User: The target is an NTF2 domain-containing protein from Spermatophyta.

Target sequence: MDPDTVAKAFVEHYYNMFDSNRAGLANLYQDASMLTFEGQKTQGSQNIVAKLTALPFHQCKHHITTVDCQPSGPAGGMLVFVSGNLQLAGEQHALKFSQMFHLMPTPQGSYYVYNDIFRLNYA

Starting antibody Fv, numbered sequentially along each chain (H: heavy, L: light): VH: QVQLQQSGADLVRPGASVKLSCTASGFILLLDAIHWVKQRPEQGLEWIGRITPLADTAKYAPKFQDKATLTADTSSNTAYLQLSSLTSEDTAVYYCGRFLQNSSWGQGTTLTVSS VL: DIVMTQSQKLMSTSVGDRVSITCKASQIVNDYLAWYQQKPGQSPKPLIYLASKRQTGVPDRFTGSGSGTDFTLTINNVQSDDLADYFCLQDRTTPVTFGAGTKLELK

In silico complex, binder last:
């Protein structure tokens, strides 16, 4: 399958879940996963989802502008880089953001988000 | 409301090929390993193989390496098992499934190979 | 290949009893062991994953224990609805392999 098609499918799934049922994202992370959100590091699926649900993004919509991907080395991982706009309810202007996902395989033949880095793009 | 919906029962002649389907709802196949299992009353459960759609790779049990072909179509969220050169030994119920933490199984497809 | 052995093929029990079904792996599978329930004409129903964790919606009377090579599914307070085949599955190493099953019936 074409890597770009794969990356776009993952990104659509991820942000649809984020915007509609953020707690559901826990299934995409594992204990080894790490999130860096605006410089703050959080490790583990439960802690990551707790961090994400605590964000002041009560009602939000992600609008994706670009999706890039490439292999992350011989272990079969995939880097996915996203840029777009984040519209918060009650805010006039959308926030520009970038996010990097590192998808890694499991020995049992599935994939999970191993690393996740999110930045608002104003600085 | 995770579901794996399999194609209906099929009756085929020896020597033919068949393609069984397994459609996911409530999750996307892309990140998962989708397994196929053969069940006969006297032989129990036999693992055919699994497909990893994101990696576009399949693994097979040695017994099925020349019998089965696993594919997936992520746009339709569907996995397929193709069985070739059918014989009476291929008469069975075939399941698709996910194992371990997110475990779910399809309802099974009965395949009958009869002359 | 890892051989999964369920030494008891048939177990007779009574409602309210405690039943233990065993599964032994020929090689270490760590905790990559699952238990399934199957009734005639139905697909397998997940009970336990990672040796000891209950699937969502599975009653507390089902517990899994063990690690490495020796695993046990325990059913406390057996109900008539628990009459089924029970089998284990290892997914540490391909090919994935299954126990032959233990049929649970009422006396």
């Amino acid at each position: 399958m074409d890597p770009d098609t794969v990356a776009k499918a993952f990104v659509e799934h991820y942000y649809n879940m984020f915007d509609s049922n953020r707690a559901g994202l826990a299934n995409l992370y594992q204990d080894a996963s790490m999130l860096t959100f605006e410089g703050q590091k959080t490790q583990g699926s439960q802690n990551i989802v707790a961090k994400l649900t605590a964000l002041p993004f009560h009602q939000c919509k992600h609008h994706i502008t670009t999706v890039d991907c490439q292999p992350s080395g011989p272990a079969g991982g995939m880097l996915v880089f996203v840029s777009g706009n984040l519209q918060l309810a009650g805010e006039q202007h959308a926030l520009k953001f970038s996010q990097m996902f590192h998808l890694m395989p499991t020995p049992q033949g599935s994939y999970y988000v191993y690393n996740d880095i999110f930045r608002l793009n104003y600085a | 409301q995770v579901q794996l919906q399999q194609s209906g029962a099929d009756l085929v002649r020896p020597g033919a090929s068949v393609k069984l389907s397994c459609t996911a709802s409530g999750f996307i196949l892309l990140l998962d390993a989708i397994h196929w299992v053969k069940q006969r009353p006297e032989q129990g459960l036999e693992w055919i193989g699994r497909i990893t759609p994101l990696a576009d790779t399949a693994k097979y049990a040695p017994k099925f390496q020349d019998k089965a072909t696993l594919t997936a179509d992520t746009s339709s969220n569907t996995a397929y098992l193709q069985l070739s050169s059918l014989t009476s030994e291929d008469t069975a119920v075939y399941y698709c499934g996910r194992f371990l933490q997110n475990s779910s199984w399809g309802q099974g497809t009965t395949l009958t190979v009869s002359s | 290949d890892i051989v999964m052995t369920q030494s008891q093929k048939l177990m007779s029990t009574s409602v309210g009893d405690r039943v233990s079904i065993t599964c032994k792996a020929s090689q270490i599978v760590n905790d990559y062991l699952a238990w399934y329930q199957q009734k005639p004409g139905q697909s397998p129903k997940p009970l336990i994953y990672l040796a000891s964790k209950r699937q969502t919606g599975v009653p507390d009377r089902f517990t899994g224990s063990g690690s490495g090579t020796d695993f046990t599914l325990t059913i406390n307070n057996v109900q008539s609805d628990d009459l089924a085949d029970y089998f284990c599955l290892q997914d540490r190493t391909t090919p994935v392999t299954f126990g032959a099953g233990t049929k649970l019936e009422l006396k």

All structures and binding effects here come from calculation, not experiment.

What happens with H:D32Q and H:T52S?

Reply: H:Asp32 grazes target Gly109 and Ser110, while H:Thr52 hydrogen-bonds to the Gly109 backbone and rests against Gly109 and Tyr111. Predicted affinity rises, and this variant becomes the parent sequence. H:Ser52 keeps the hydrogen bond, and H:Gln32 makes only light contacts. Elsewhere, the H:Ala33 backbone bonds to target Ser110, and L:Lys53 forms a salt bridge with target Asp31. A smaller side chain may let the antibody settle closer, though either substitution could be responsible.

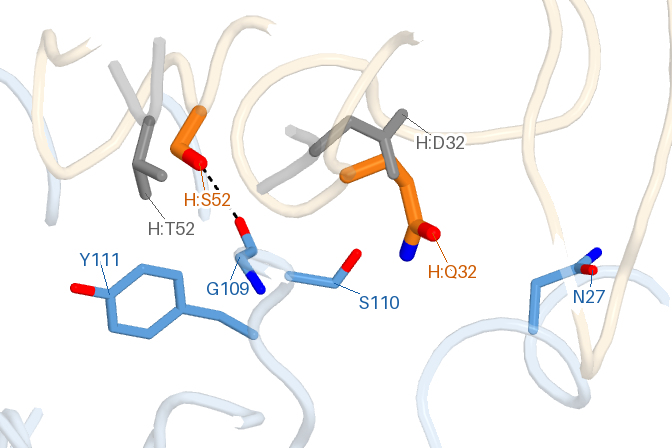
H:T52S and H:D32Q beside target Asn27, Gly109, Ser110 and Tyr111, with old side chains gray, new ones orange and target residues blue. Dashes in these pictures mark polar contacts in a single prediction; a bond that most other predictions lack is treated as absent in the text.

User: What about H:R50S with H:N102E?

Reply: H:Arg50 hydrogen-bonds to the backbone of target Pro107 and Gln108, and H:Asn102 lies against target Asn27. The calculation strongly disfavors the pair. It yields no reliable bound structure, so new contacts cannot be described. Serine is probably too short to replace arginine's bonds, but the added acid may also hurt.

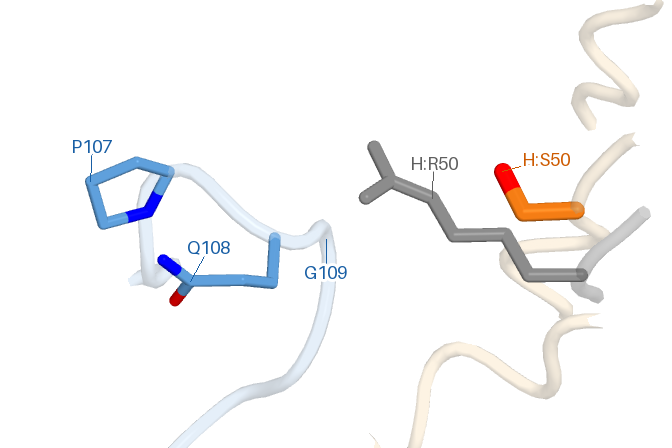
H:R50S near target Pro107, Gln108 and Gly109.

User: And H:R98E with H:N102D?

Reply: Both CDR-H3 residues face target Asn27, H:Arg98 only brushing it. This variant is a much poorer predicted binder. Both acids merely skim Asn27, and despite some gains elsewhere, contacts with target Met1, Val6 and Gln108 are lost. Extra negative charge may be unwelcome in the region around target Asp31.

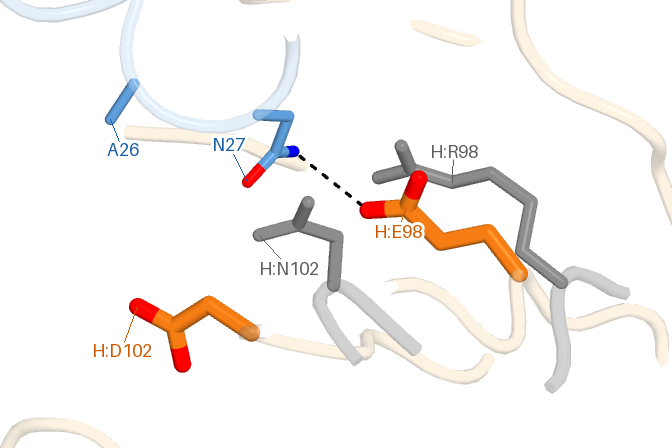
H:N102D and H:R98E near target Ala26 and Asn27.

User: What does H:L54V do?

Reply: H:Leu54, in CDR-H2, sits against target Val6 and Tyr111. Valine is favored by the calculation and joins the parent sequence. It keeps both contacts and adds a backbone-to-backbone hydrogen bond with target Met1, while H:Gln101 gains a bond to target Ser45. The shorter hydrophobic side chain likely lets the backbones approach.

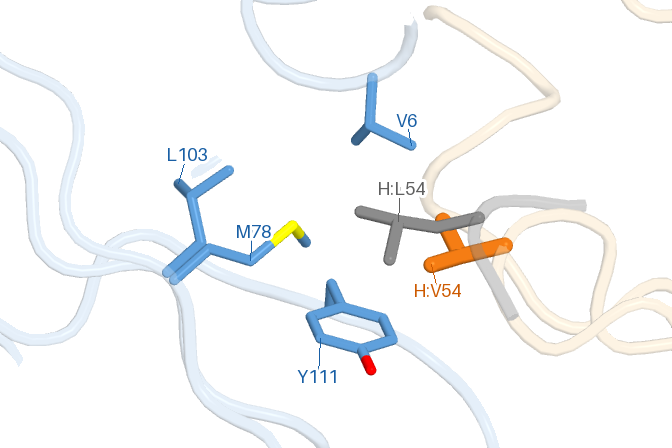
H:L54V among target Val6, Met78, Leu103 and Tyr111.

User: How do H:L30M and L:Y32Q fare?

Reply: H:Leu30 contacts target Met1 and Val6, and L:Tyr32 leans on target Gln108. Predicted affinity falls. Methionine additionally reaches target Ala9 and glutamine hydrogen-bonds to Gln108, but H:Leu31 loses target Phe10. Two more flexible side chains may cost more to hold in place than their new contacts repay.

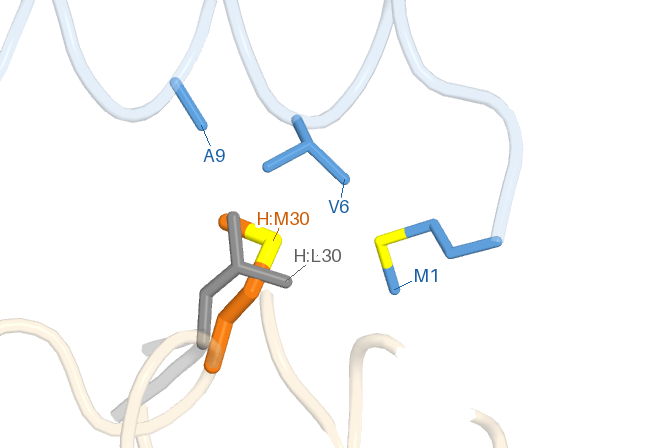
H:L30M beside target Met1, Val6 and Ala9.

User: What if H:L31F is combined with H:R98T?

Reply: H:Leu31 touches target Phe10 and Tyr111 and shares a backbone hydrogen bond with the latter. H:Arg98 now hydrogen-bonds to target Asn27. The variant is predicted to bind worse. Phenylalanine keeps leucine's contacts and adds target Leu28, but H:Leu30 slips off Met1 and Val6, and threonine makes no lasting contact. The ring may displace CDR-H1, or the lost arginine bond may be the cost.

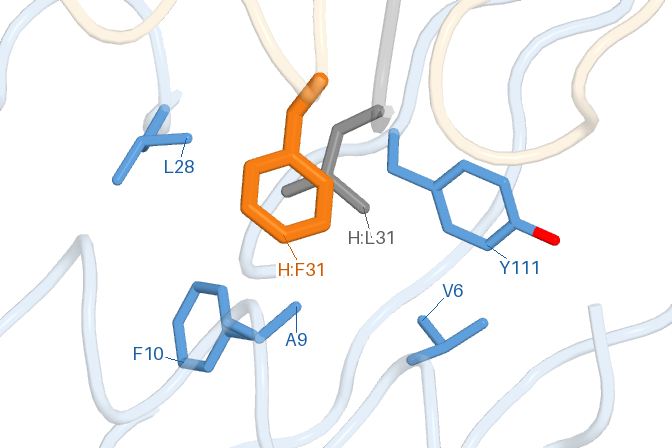
H:L31F among target Val6, Ala9, Phe10, Leu28 and Tyr111.

User: What about H:F27G plus L:Y32R?

Reply: H:Phe27 rests on target Asn27, and L:Tyr32 on target Gln108. Predicted affinity falls sharply. Arginine still meets Gln108, but glycine only grazes target His13, and the hydrogen bonds from H:Val54 to Met1 and H:Arg98 to Asn27 disappear. Glycine may loosen CDR-H1, although its effect cannot be separated from the loss of tyrosine.

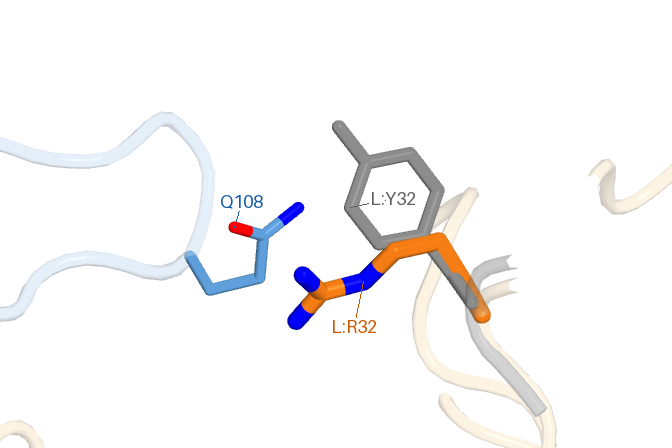
L:Y32R beside target Gln108.

User: And H:Q32N with H:R50T?

Reply: H:Gln32 lightly touches target Asn27, Ser110 and Tyr111, while H:Arg50 lies along target Gln108 and bonds to its backbone. This pair is predicted to bind much worse. Asparagine just brushes Ser110, threonine scarcely reaches Gln108, and L:Tyr32 loses Gln108 too. Together with the serine variant, this suggests that H:50 needs arginine's reach, though neither tests it alone.

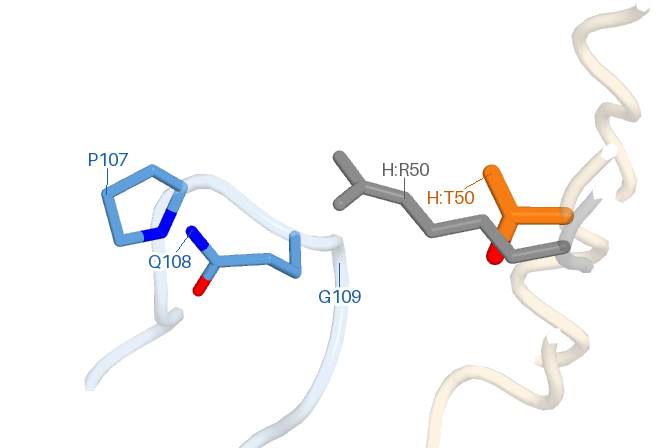
H:R50T near target Pro107, Gln108 and Gly109.

User: What comes of H:I28L and L:K53R?

Reply: H:Ile28 sits against Ala9 and His13 on a target helix, and L:Lys53 forms the salt bridge with target Asp31. The result is a better predicted binder and becomes the parent sequence. Leucine keeps only His13, and arginine preserves the salt bridge. L:Tyr49 now meets Asp31, while H:Gln101 and H:Asn102 bond to the backbone of target Asp31 and Tyr29, respectively. This richer polar network may outweigh H:Leu31 losing Phe10, but neither substitution can be credited individually.

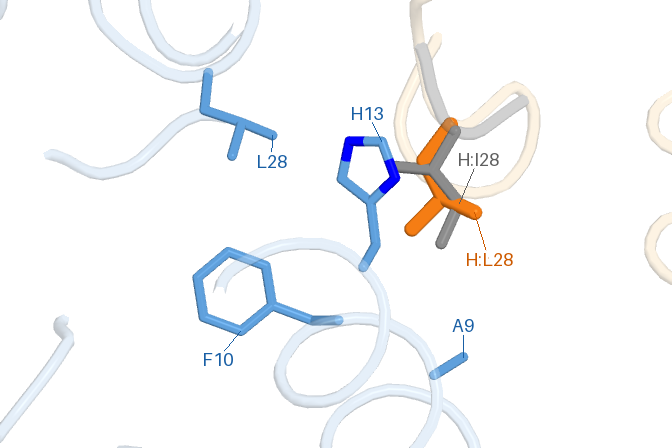
H:I28L beside target Ala9, Phe10, His13 and Leu28.

User: How about L:Y49N with L:R53K?

Reply: Both residues engage target Asp31, the framework tyrosine through a hydrogen bond and the arginine through its salt bridge. Predicted affinity is essentially unchanged, and the parent sequence stays. Lysine keeps the salt bridge, asparagine has no stable contact, and H:Gln101 lets go of Asp31 as H:Asn102 gains target Asn27. The charge pair may matter more than the bonds around it.

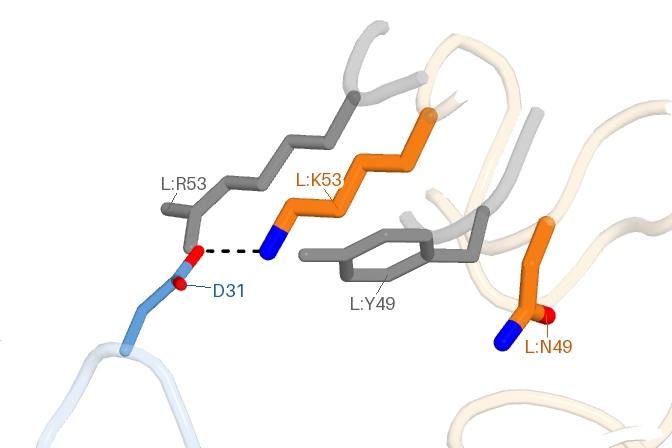
L:R53K and L:Y49N around target Asp31.

User: What does L:D91E do?

Reply: L:Asp91, in CDR-L3, touches target Gln108 and hydrogen-bonds to it through its own backbone. Glutamate is strongly disfavored by the calculation. Both interactions survive, but H:Ser52 loses its bond to target Gly109, and H:Phe27 and L:Tyr49 lose contacts too. With the charge unchanged, the extra methylene probably shifts the antibody's fit on this loop.

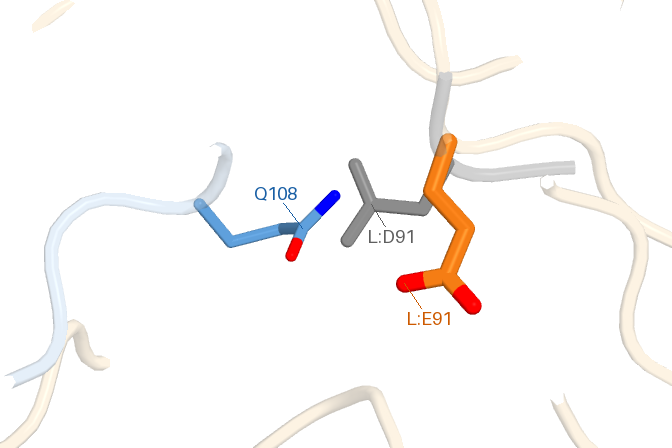
L:D91E beside target Gln108.

User: And H:L31I?

Reply: H:Leu31 lies against target Tyr111, with their backbones hydrogen-bonded. Isoleucine makes a poorer predicted binder. It retains both interactions, and new hydrogen bonds even appear elsewhere, so the contacts do not explain the result.

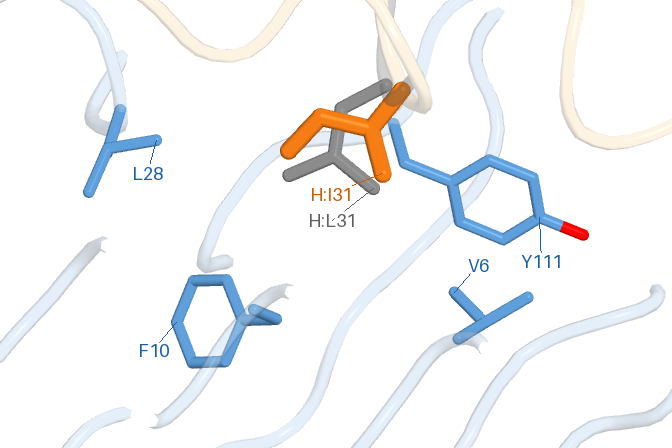
H:L31I among target Val6, Phe10, Leu28 and Tyr111.

User: What happens with H:L30N?

Reply: H:Leu30 covers the hydrophobic target residues Met1 and Val6. Predicted affinity falls steeply. Asparagine only skims Met1 and Ala9, and the CDR-H3 hydrogen bonds rearrange. A polar amide likely suits this greasy patch poorly.

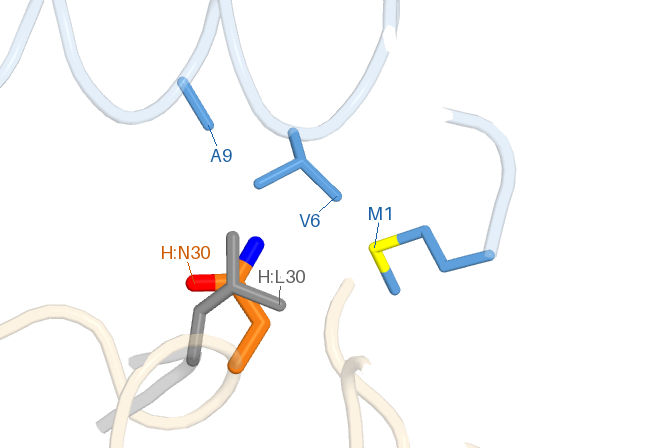
H:L30N beside target Met1, Val6 and Ala9.

User: What about H:S52T?

Reply: H:Ser52 nestles against target Gly109 and bonds to its backbone. Restoring threonine is predicted to weaken binding. The hydrogen bond remains but the close packing goes, perhaps because the extra methyl group holds the loop away. This suggests that serine contributed to the first variant's gain.

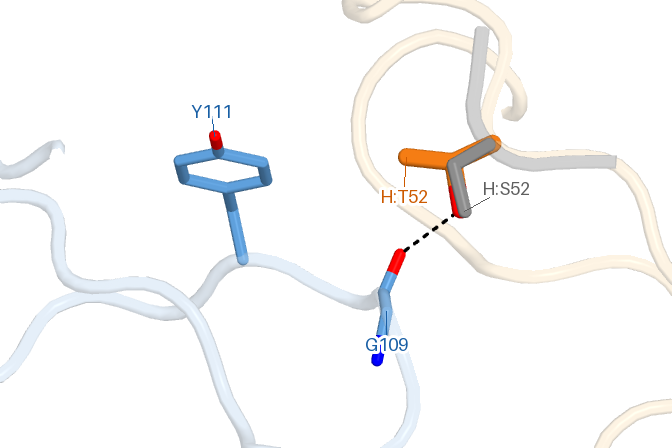
H:S52T beside target Gly109 and Tyr111.

User: Which design is best overall?

Reply: The one carrying H:I28L, H:D32Q, H:T52S, H:L54V and L:K53R. It has a confidently modelled interface and is predicted to bind far better than the starting antibody.

Its sequence is: VH: QVQLQQSGADLVRPGASVKLSCTASGFLLLLQAIHWVKQRPEQGLEWIGRISPVADTAKYAPKFQDKATLTADTSSNTAYLQLSSLTSEDTAVYYCGRFLQNSSWGQGTTLTVSS VL: DIVMTQSQKLMSTSVGDRVSITCKASQIVNDYLAWYQQKPGQSPKPLIYLASRRQTGVPDRFTGSGSGTDFTLTINNVQSDDLADYFCLQDRTTPVTFGAGTKLELK

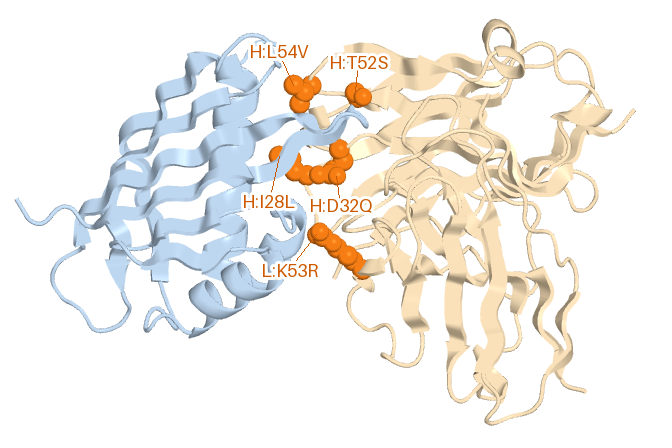
The final complex, with the target pale blue, the antibody pale orange and side chains that differ from the start as orange spheres.

User: What does this target want from a binder?

Reply: The predictions favor a close fit to the target's Gln108–Tyr111 stretch, with a small serine at H:52, aspartate at L:91 and leucine at H:31. On the hydrophobic surface around target Met1 and Val6, they favor leucine at H:30 and a compact valine at H:54.

Paired substitutions give less certain support for a long hydrogen-bond donor, arginine, at H:50 and H:98, and for aromatic rings at H:27 and L:32. Target Asp31 appears to suit a positive partner at L:53, either lysine or arginine.

The calculations argue against a polar residue at H:30, added acids in CDR-H3, and even one extra carbon at H:52 or L:91. Chemically conservative substitutions can still lower predicted affinity, and added contacts do not guarantee a gain.